# Reshaping a minibinder against a Prauserella peroxiredoxin

The starting design is a 92-residue minibinder that rests three helices and their loops against a thioredoxin-dependent peroxiredoxin from Prauserella. All structures and binding effects here are predictions and may be mistaken.

Target: MKQGELAPDFTLPDENGKPRTLSEFLETGPVVLFFYPAAMTPGCTAESCQFRDLAAEFTDAGAHRIGISPDPVDKQLEFTNKHSFDFPLLSDADAAVATRFGVRRKFGPLLTKRHTFVIDTDRRVLAVIKSELRMAVHADKALEVLRSR

Starting binder: GRLRPISRAEFERLRRRLVFYARLVFRAPGSVDLPALRRELREEIRLFINYMNQHPDLDYESEEALEDGALIPFLIMQLFPEADAEIFAPQR

In silico complex, binder last:
């Protein structure tokens, strides 16, 4: 999935089991969709906590923050409750959405790429932010992109 | 505190060392004393991540740039519990 491409629409359960649809979020603002490999691991926690800590900045930019991983709903809820996240964590248990976004590896020890997509209200991808180890770059660059709209 | 700076050459040595251990843990997980390896590698991993943060133009994480681009993230996930998330914190 590259900058300028149309993001596929999808519906997945959030941490409470409630179905959430990308295009419904986009009715009220752009979406920052961040893919992570596994809840409650040090990298995923560092990244997600930064998105939490920048809540006011994303609100001021008019954007939604949405996390997504293969973790089941109950594990996403545990992750949310442990860190008091104020944005949805979506359960992509079969990785079908990750595959459609091009963030699945074919083999190896970690199958989910740590990519963040900034998606405009017309479903066009404004930016793809890729880093496996620079955890702060995902939220920081997403805000930079949003502020330059 | 602040982490000491490292050279590009030292960064590349750390990279090769971390990839070696990542492959070992992936292929033979039962043969590795993970707590001992965590203690041995903690500072090296922090130095490696700090170098990555200080050099945003480096693309050592893409599949096209590194054959084993998932290996170092995998190693860190195996070695460190969630409570150690600060190993990723950038320096000011």
């Amino acid at each position: 999935m590259k900058q300028g491409e149309l993001a596929p629409d999808f519906t997945l359960p959030d941490e409470n089991g409630k179905p959430r649809t990308l295009s419904e979020f986009l009715e009220t603002g752009p979406v920052v969709l961040f893919f992570y490999p596994a809840a409650m691991t040090p990298g995923c926690t560092a990244e997600s906590c930064q998105f939490r800590d920048l809540a006011a900045e994303f609100t001021d930019a008019g954007a939604h923050r949405i996390g997504i991983s293969p973790d089941p709903v109950d594990k996403q809820l545990e992750f949310t409750n442990k860190h008091s996240f104020d944005f949805p964590l979506l359960s992509d248990a079969d990785a079908a959405v990750a595959t459609r976004f091009g963030v699945r590896r074919k083999f190896g020890p970690l199958l989910t790429k740590r990519h963040t997509f900034v998606i405009d209200t017309d479903r066009r991808v404004l930016a793809v932010i890729k880093s496996e180890l620079r955890m702060a770059v995902h939220a920081d660059k997403a805000l930079e992109v949003l502020r330059s709209r | 505190g602040r982490l000491r700076p490292i050279s590009r050459a030292e960064f590349e040595r750390l990279r090769r060392r971390l990839v070696f251990y990542a492959r070992l843990v992936f292929r033979a997980p039962g043969s590795v004393d993970l707590p001992a390896l965590r203690r041995e590698l903690r500072e090296e991993i922090r130095l490696f991540i700090n170098y990555m943060n200080q050099h945003p133009d480096l693309d050592y994480e893409s599949e096209e740039a590194l054959e084993d681009g998932a290996l170092i993230p995998f190693l860190i996930m195996q070695l460190f519990p969630e409570a150690d998330a600060e190993i990723f914190a950038p320096q000011r």

The binder's Phe26, Leu71 and Phe74 gather around the target's Pro109, while its Phe48 and Pro73 meet the target's Leu133. Near the end of the binder, Glu82, Ala85 and Phe88 cover the target's stretch from Met40 to Ala46. Each round alters the working design, the best version so far.

## Round 1: phenylalanine 48 to tryptophan, glutamate 63 to leucine

Problem: Is this binder improved by Trp48 and Leu63?

Solution: It appears not; predicted binding worsens. In helix 2, tryptophan touches the target's Leu133 as phenylalanine did. In helix 3, uncharged leucine gives up a salt bridge to the target's Lys113. Either substitution could be responsible.

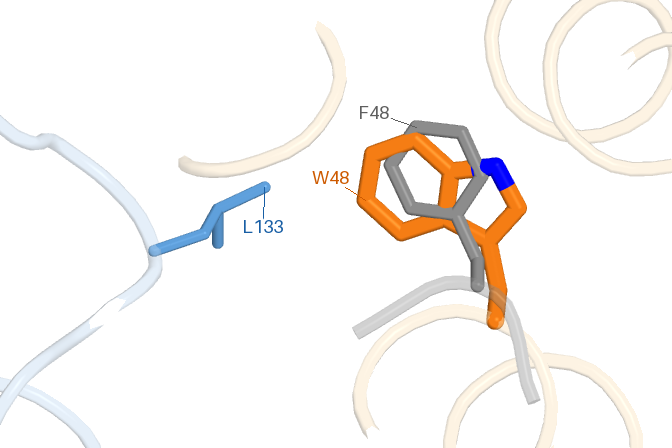
Phenylalanine 48 to tryptophan beside Leu133, with the old side chain gray, the new one orange and the target blue. In every panel, a dashed line is a polar contact in that particular model; a bond that most other predictions lack is treated as absent in the text.

## Round 2: glutamate 82 to glutamine

Problem: Is binding enhanced in the Gln82 variant?

Solution: No, it is predicted to diminish. This loop residue keeps its hydrogen bonds to the target's Thr45 and His83, but loses its packing against Thr45 and its salt bridge to the target's Lys82. Those losses may matter here without making the charge a general requirement.

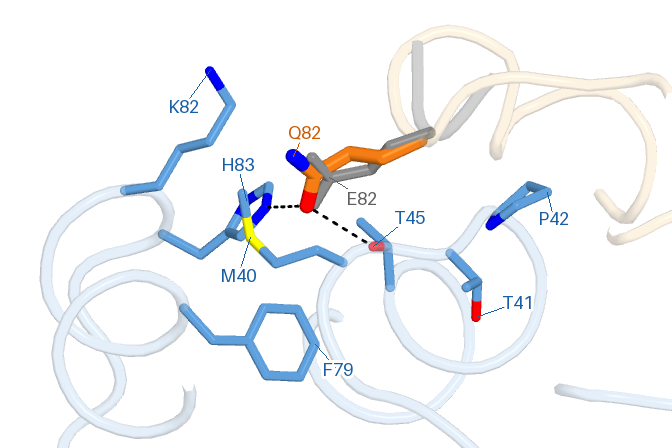
Glutamate 82 to glutamine near the target's Thr45, Lys82 and His83.

## Round 3: phenylalanine 26 to methionine, alanine 70 to glutamate

Problem: How would you characterise the impact of Met26 and Glu70 on the bound state?

Solution: The modelled complex is destabilised. Glu70 in helix 3 gains a salt bridge to the target's Arg105. However, Met26 in helix 1 loses the ring's contact with the target's Gly108 and Pro109, and the binder's Leu71 also leaves Pro109. The lost packing may outweigh the new charge pair.

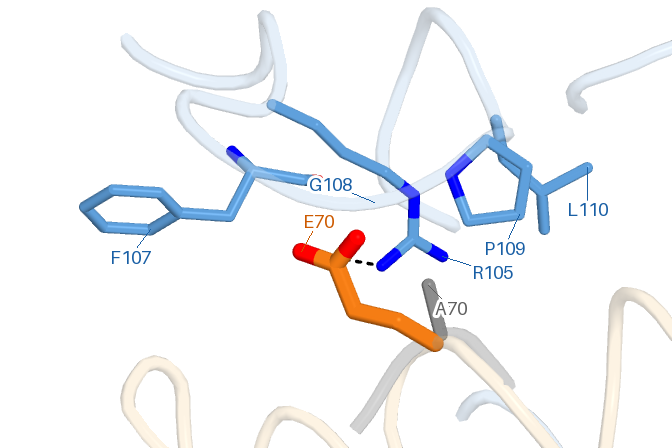
Alanine 70 to glutamate near the target's Arg105 and Pro109.

## Round 4: phenylalanine 80 to glutamine

Problem: Suppose someone swaps in Gln80. Is that an upgrade?

Solution: No, it is a large predicted downgrade. Both side chains only graze the target's Pro42, yet the binder's Leu71, Met77 and Glu82 each lose a contact. Perhaps the ring supports its own loop and thereby positions its neighbours.

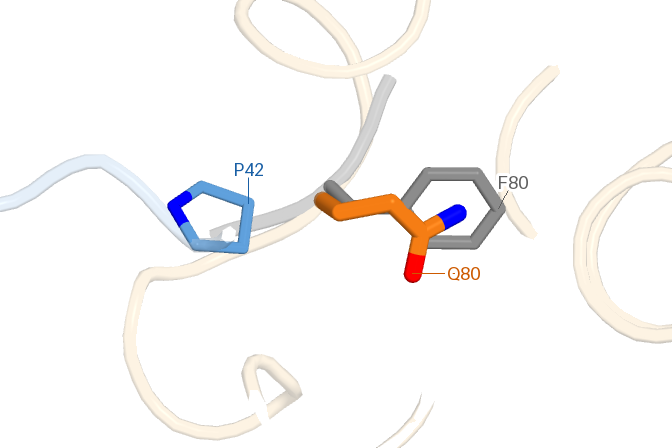
Phenylalanine 80 to glutamine beside the target's Pro42.

## Round 5: proline 73 to aspartate

Problem: How does the Asp73 variant bind compared with the working design?

Solution: It is predicted to bind more tightly and becomes the working design. Proline lay against the target's Glu132 and Leu133; aspartate meets the target's Leu110 and forms a salt bridge with Arg114, despite Glu132's like charge nearby. The binder's Ile49 and Met52 now reach Leu133, while its Glu61 loses hydrogen bonds. The charge pair plausibly helps, as may removing proline from helix 3.

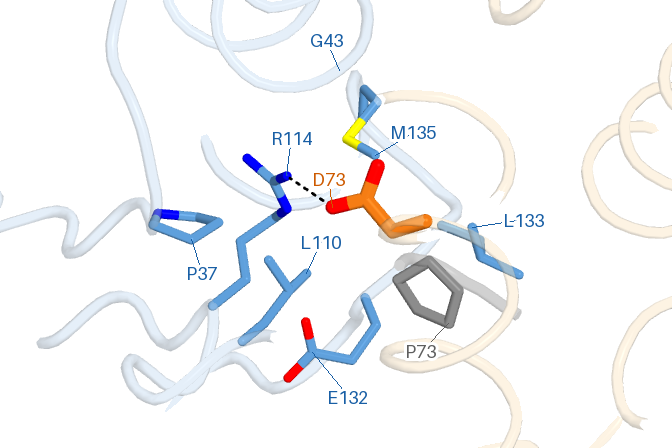
Proline 73 to aspartate among the target's Leu110, Arg114, Glu132 and Leu133.

## Round 6: glycine 1 to serine

Problem: Does Ser1 hurt or help binding?

Solution: Neither, by prediction. The binder's first residue makes no lasting contact with the target in either form, and glycine stays.

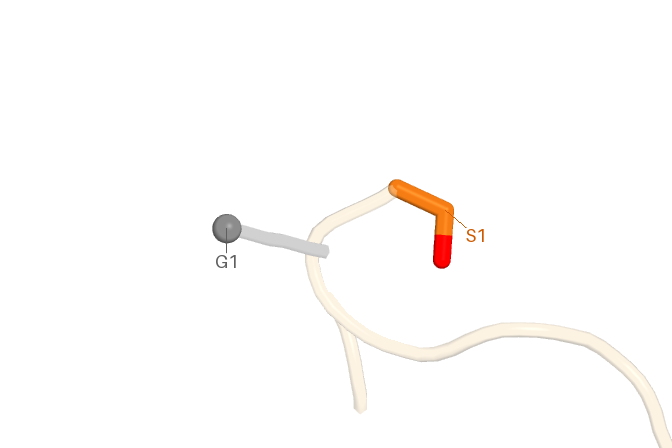
Glycine 1 to serine, with the old binder overlaid on the new pose and no target residue nearby.

## Round 7: proline 81 to methionine

Problem: Is this binder improved by Met81?

Solution: It appears not; predicted binding worsens sharply. Both residues merely brush the target's Pro42, and the binder's Glu67 loses its packing against the target's Arg105. The contacts hardly explain so large a drop; a long side chain may suit this loop poorly.

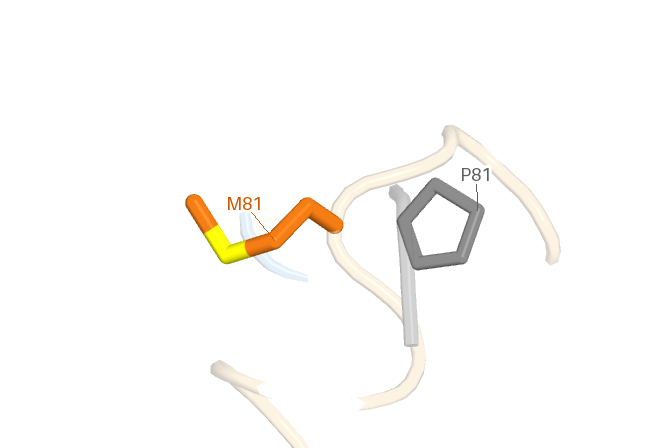
Proline 81 to methionine, with no target residue close enough to draw.

## Round 8: alanine 70 to glycine, phenylalanine 74 to tyrosine

Problem: Do Gly70 and Tyr74 enhance binding?

Solution: No, computed binding is essentially unaltered, and neither is kept. In helix 3, glycine gives up alanine's packing on the target's Glu132, while tyrosine preserves the ring contact with the target's Pro109 and Leu110.

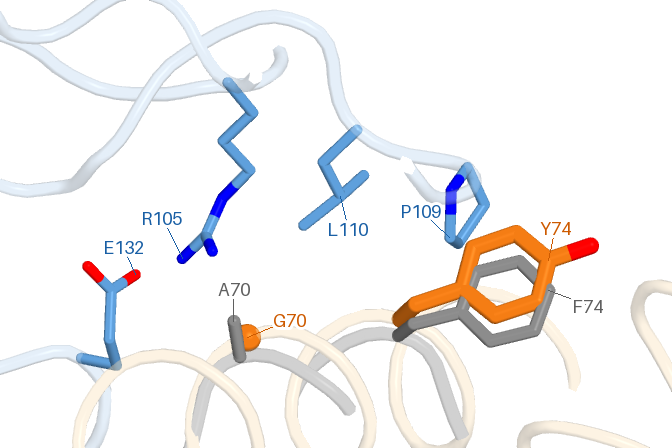
Alanine 70 to glycine and phenylalanine 74 to tyrosine near the target's Pro109, Leu110 and Glu132.

## Round 9: glutamate 82 to lysine

Problem: What does lysine at binder position 82 do to the bound state?

Solution: The predicted stability is unaltered, and glutamate stays. Lysine loses the hydrogen bonds and salt bridge, only skimming the target's Lys82. That network thus seems dispensable in the working design. The contacts do not explain why the milder glutamine fared worse before Asp73 arrived.

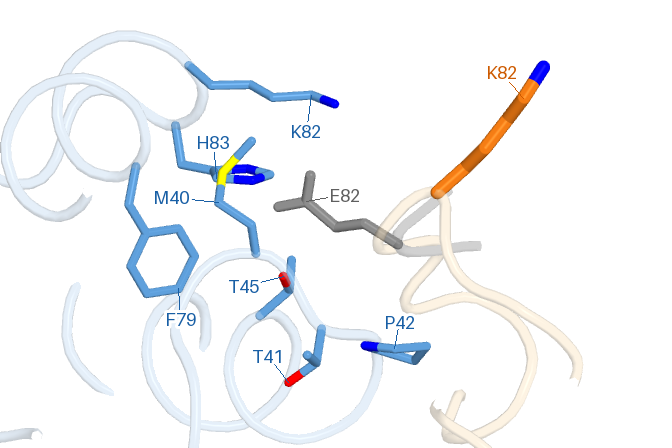
Glutamate 82 to lysine near the target's Thr45, Lys82 and His83.

## Round 10: leucine 58 to tyrosine, glutamate 82 to tryptophan

Problem: Would swapping in Tyr58 and Trp82 be an upgrade?

Solution: No, the prediction is a wash, and neither is kept. Loop position 58 loses its backbone hydrogen bond to the target's Arg134, which the binder's Tyr60 now touches. Tryptophan trades glutamate's polar bonds for packing alone, against the target's Met40, Thr41, Lys82 and His83.

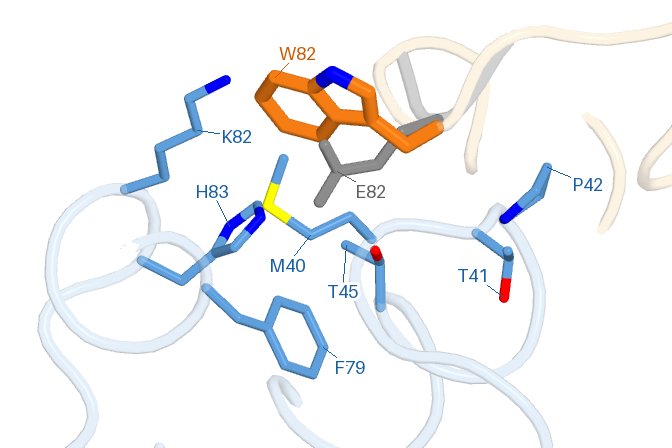
Glutamate 82 to tryptophan near the target's Met40, Thr41, Lys82 and His83.

## Round 11: leucine 66 to glutamate, glutamate 82 to phenylalanine

Problem: How does the variant with Glu66 and Phe82 compare with the working design?

Solution: It is expected to bind about as well and is set aside. Position 66 in helix 3 exchanges packing on the target's Lys130 for a hydrogen bond to His115, but approaches the like-charged Glu132. Phe82 scarcely reaches the target, again suggesting that glutamate's contacts are optional.

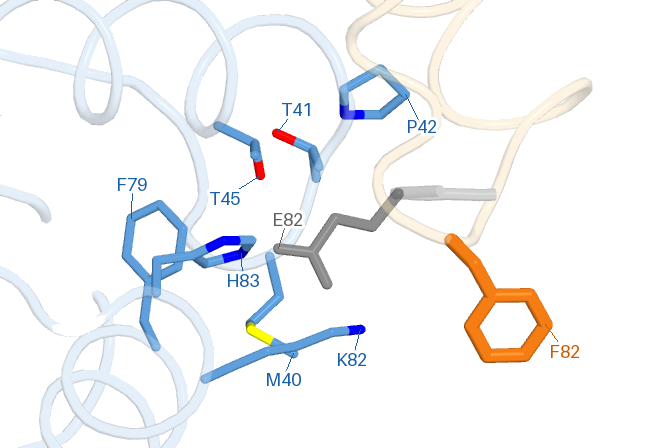
Glutamate 82 to phenylalanine near the target's Pro42 and Lys82.

## Round 12: leucine 71 to alanine, methionine 77 to glutamine

Problem: Do Ala71 and Gln77 hurt or help?

Solution: Predicted binding holds level, and the working design stands. Short alanine no longer reaches the target's Pro109. Polar glutamine keeps the target's Thr41 but loses Pro37 and Leu110. Helix 3 apparently has some packing to spare.

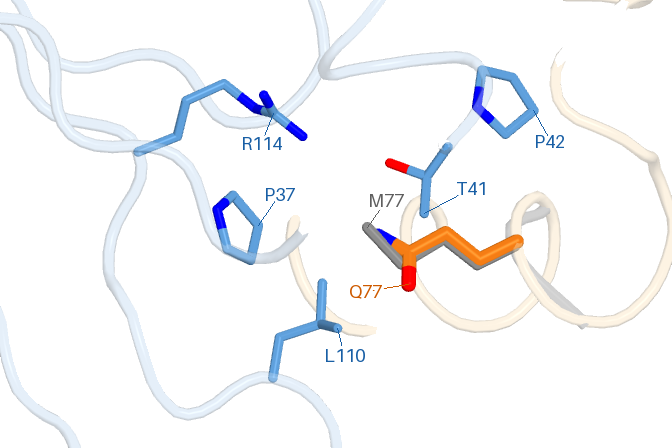
Methionine 77 to glutamine near the target's Pro37, Thr41 and Leu110.

## Round 13: leucine 58 to tryptophan, phenylalanine 80 to leucine

Problem: Is this binder improved by Trp58 and Leu80?

Solution: It appears not; predicted binding is far worse. Leu58 had a backbone hydrogen bond to the target's Arg134, and Phe80 grazed the target's Pro42, but the variant's placement is too uncertain to read new contacts. Round 4 casts suspicion on losing Phe80, although tryptophan could contribute.

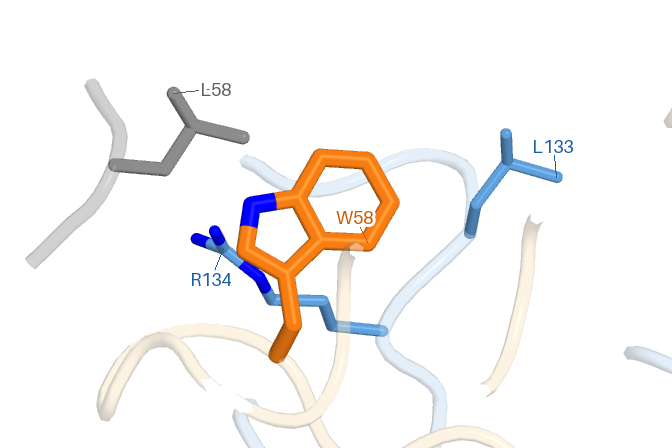
Leucine 58 to tryptophan, overlaid on the earlier pose beside the target's Leu133 and Arg134.

## Round 14: phenylalanine 74 to histidine

Problem: Is binding enhanced in the His74 variant?

Solution: No, modelled binding is essentially the same, and phenylalanine stays. Histidine still lies against the target's Pro109 and Leu110. Together with tyrosine, it suggests that various flat rings can serve here.

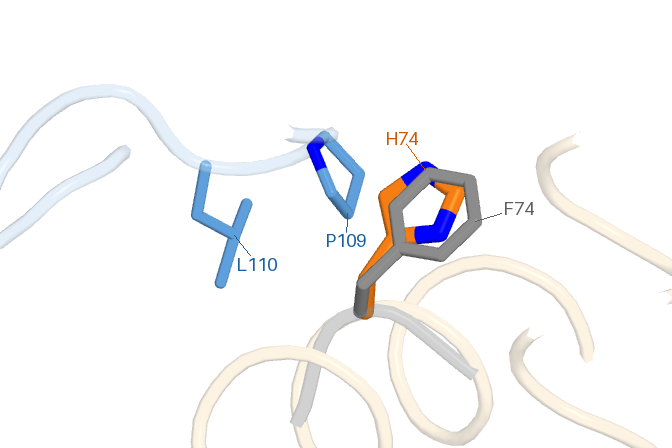
Phenylalanine 74 to histidine against the target's Pro109 and Leu110.

## Round 15: glutamate 61 to glutamine, phenylalanine 88 to valine

Problem: How do Gln61 and Val88 affect the bound state?

Solution: It is unaltered in the prediction, and neither is kept. Loop position 61, previously in slight contact, gains a hydrogen bond to the backbone of the target's Lys130. The smaller valine keeps the target's Met135 but loses Pro42, Gly43 and Leu133. Gain and loss may cancel.

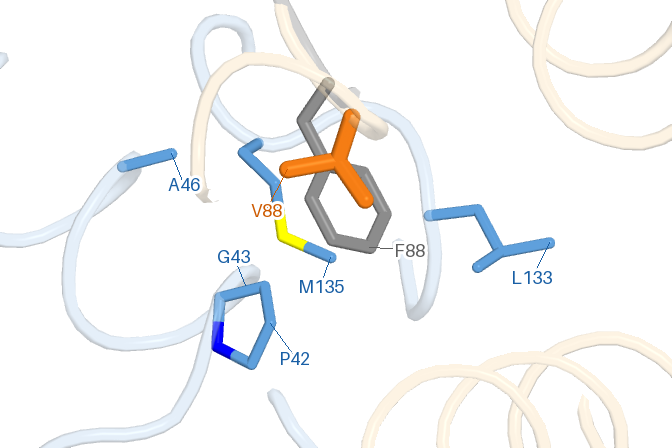
Phenylalanine 88 to valine near the target's Pro42, Gly43, Leu133 and Met135.

## Round 16: leucine 58 to glutamate, proline 81 to serine

Problem: Suppose someone swaps in Glu58 and Ser81. Is that an upgrade?

Solution: Yes, it is a predicted upgrade, and both are carried forward. Position 58 loses its backbone hydrogen bond to the target's Arg134, and serine, like proline, only brushes the target's Pro42. Elsewhere, the binder's Tyr60 gains contact with Arg134, its Ala85 and Phe88 reach the target's Ala46, and its Phe48 leaves Leu133. The loops may settle more favorably, but neither substitution can be credited alone.

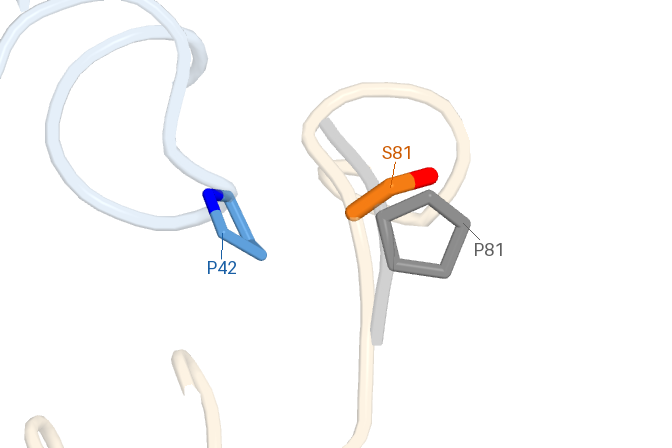
Proline 81 to serine beside the target's Pro42.

## The final design

The best design carries Glu58, Asp73 and Ser81. Its interface is confidently modelled, and it is predicted to bind far better than the start.

Final binder: GRLRPISRAEFERLRRRLVFYARLVFRAPGSVDLPALRRELREEIRLFINYMNQHPDEDYESEEALEDGALIDFLIMQLFSEADAEIFAPQR

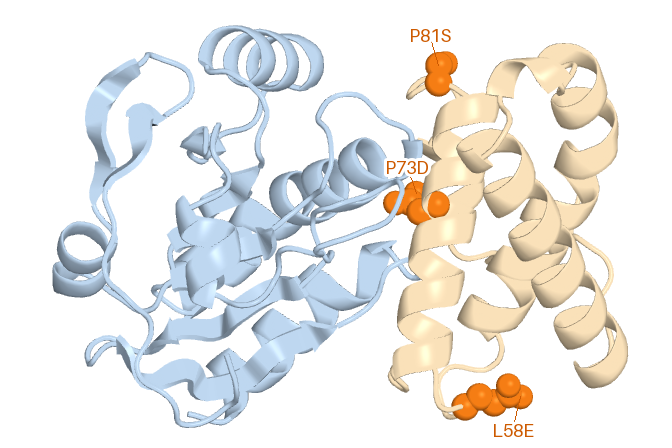
The final complex, with the target pale blue, the binder pale orange and the substituted side chains as orange spheres.

## What this target wants

The predictions favor nonpolar cover over three target patches. Binder rings at 26 and 74 meet Pro109; the binder's Ile49, Met52 and Ile72 meet Leu133; and its Ile76, Ala85 and Phe88 meet Pro42. Acidic binder residues complement the target's arginines, with Glu67 facing Arg105 and Asp73 facing Arg114. Aspartate at 73 is the only gain traced to a single substitution.

Once Asp73 is present, binder position 82 accepts quite different side chains, and some packing at 71, 77 and 88 appears expendable. The predictions favor keeping Phe80, using proline or serine at 81, and placing Glu58 alongside that serine. Above all, they warn against replacing Phe80 or putting methionine at 81, even though both positions hardly meet the target.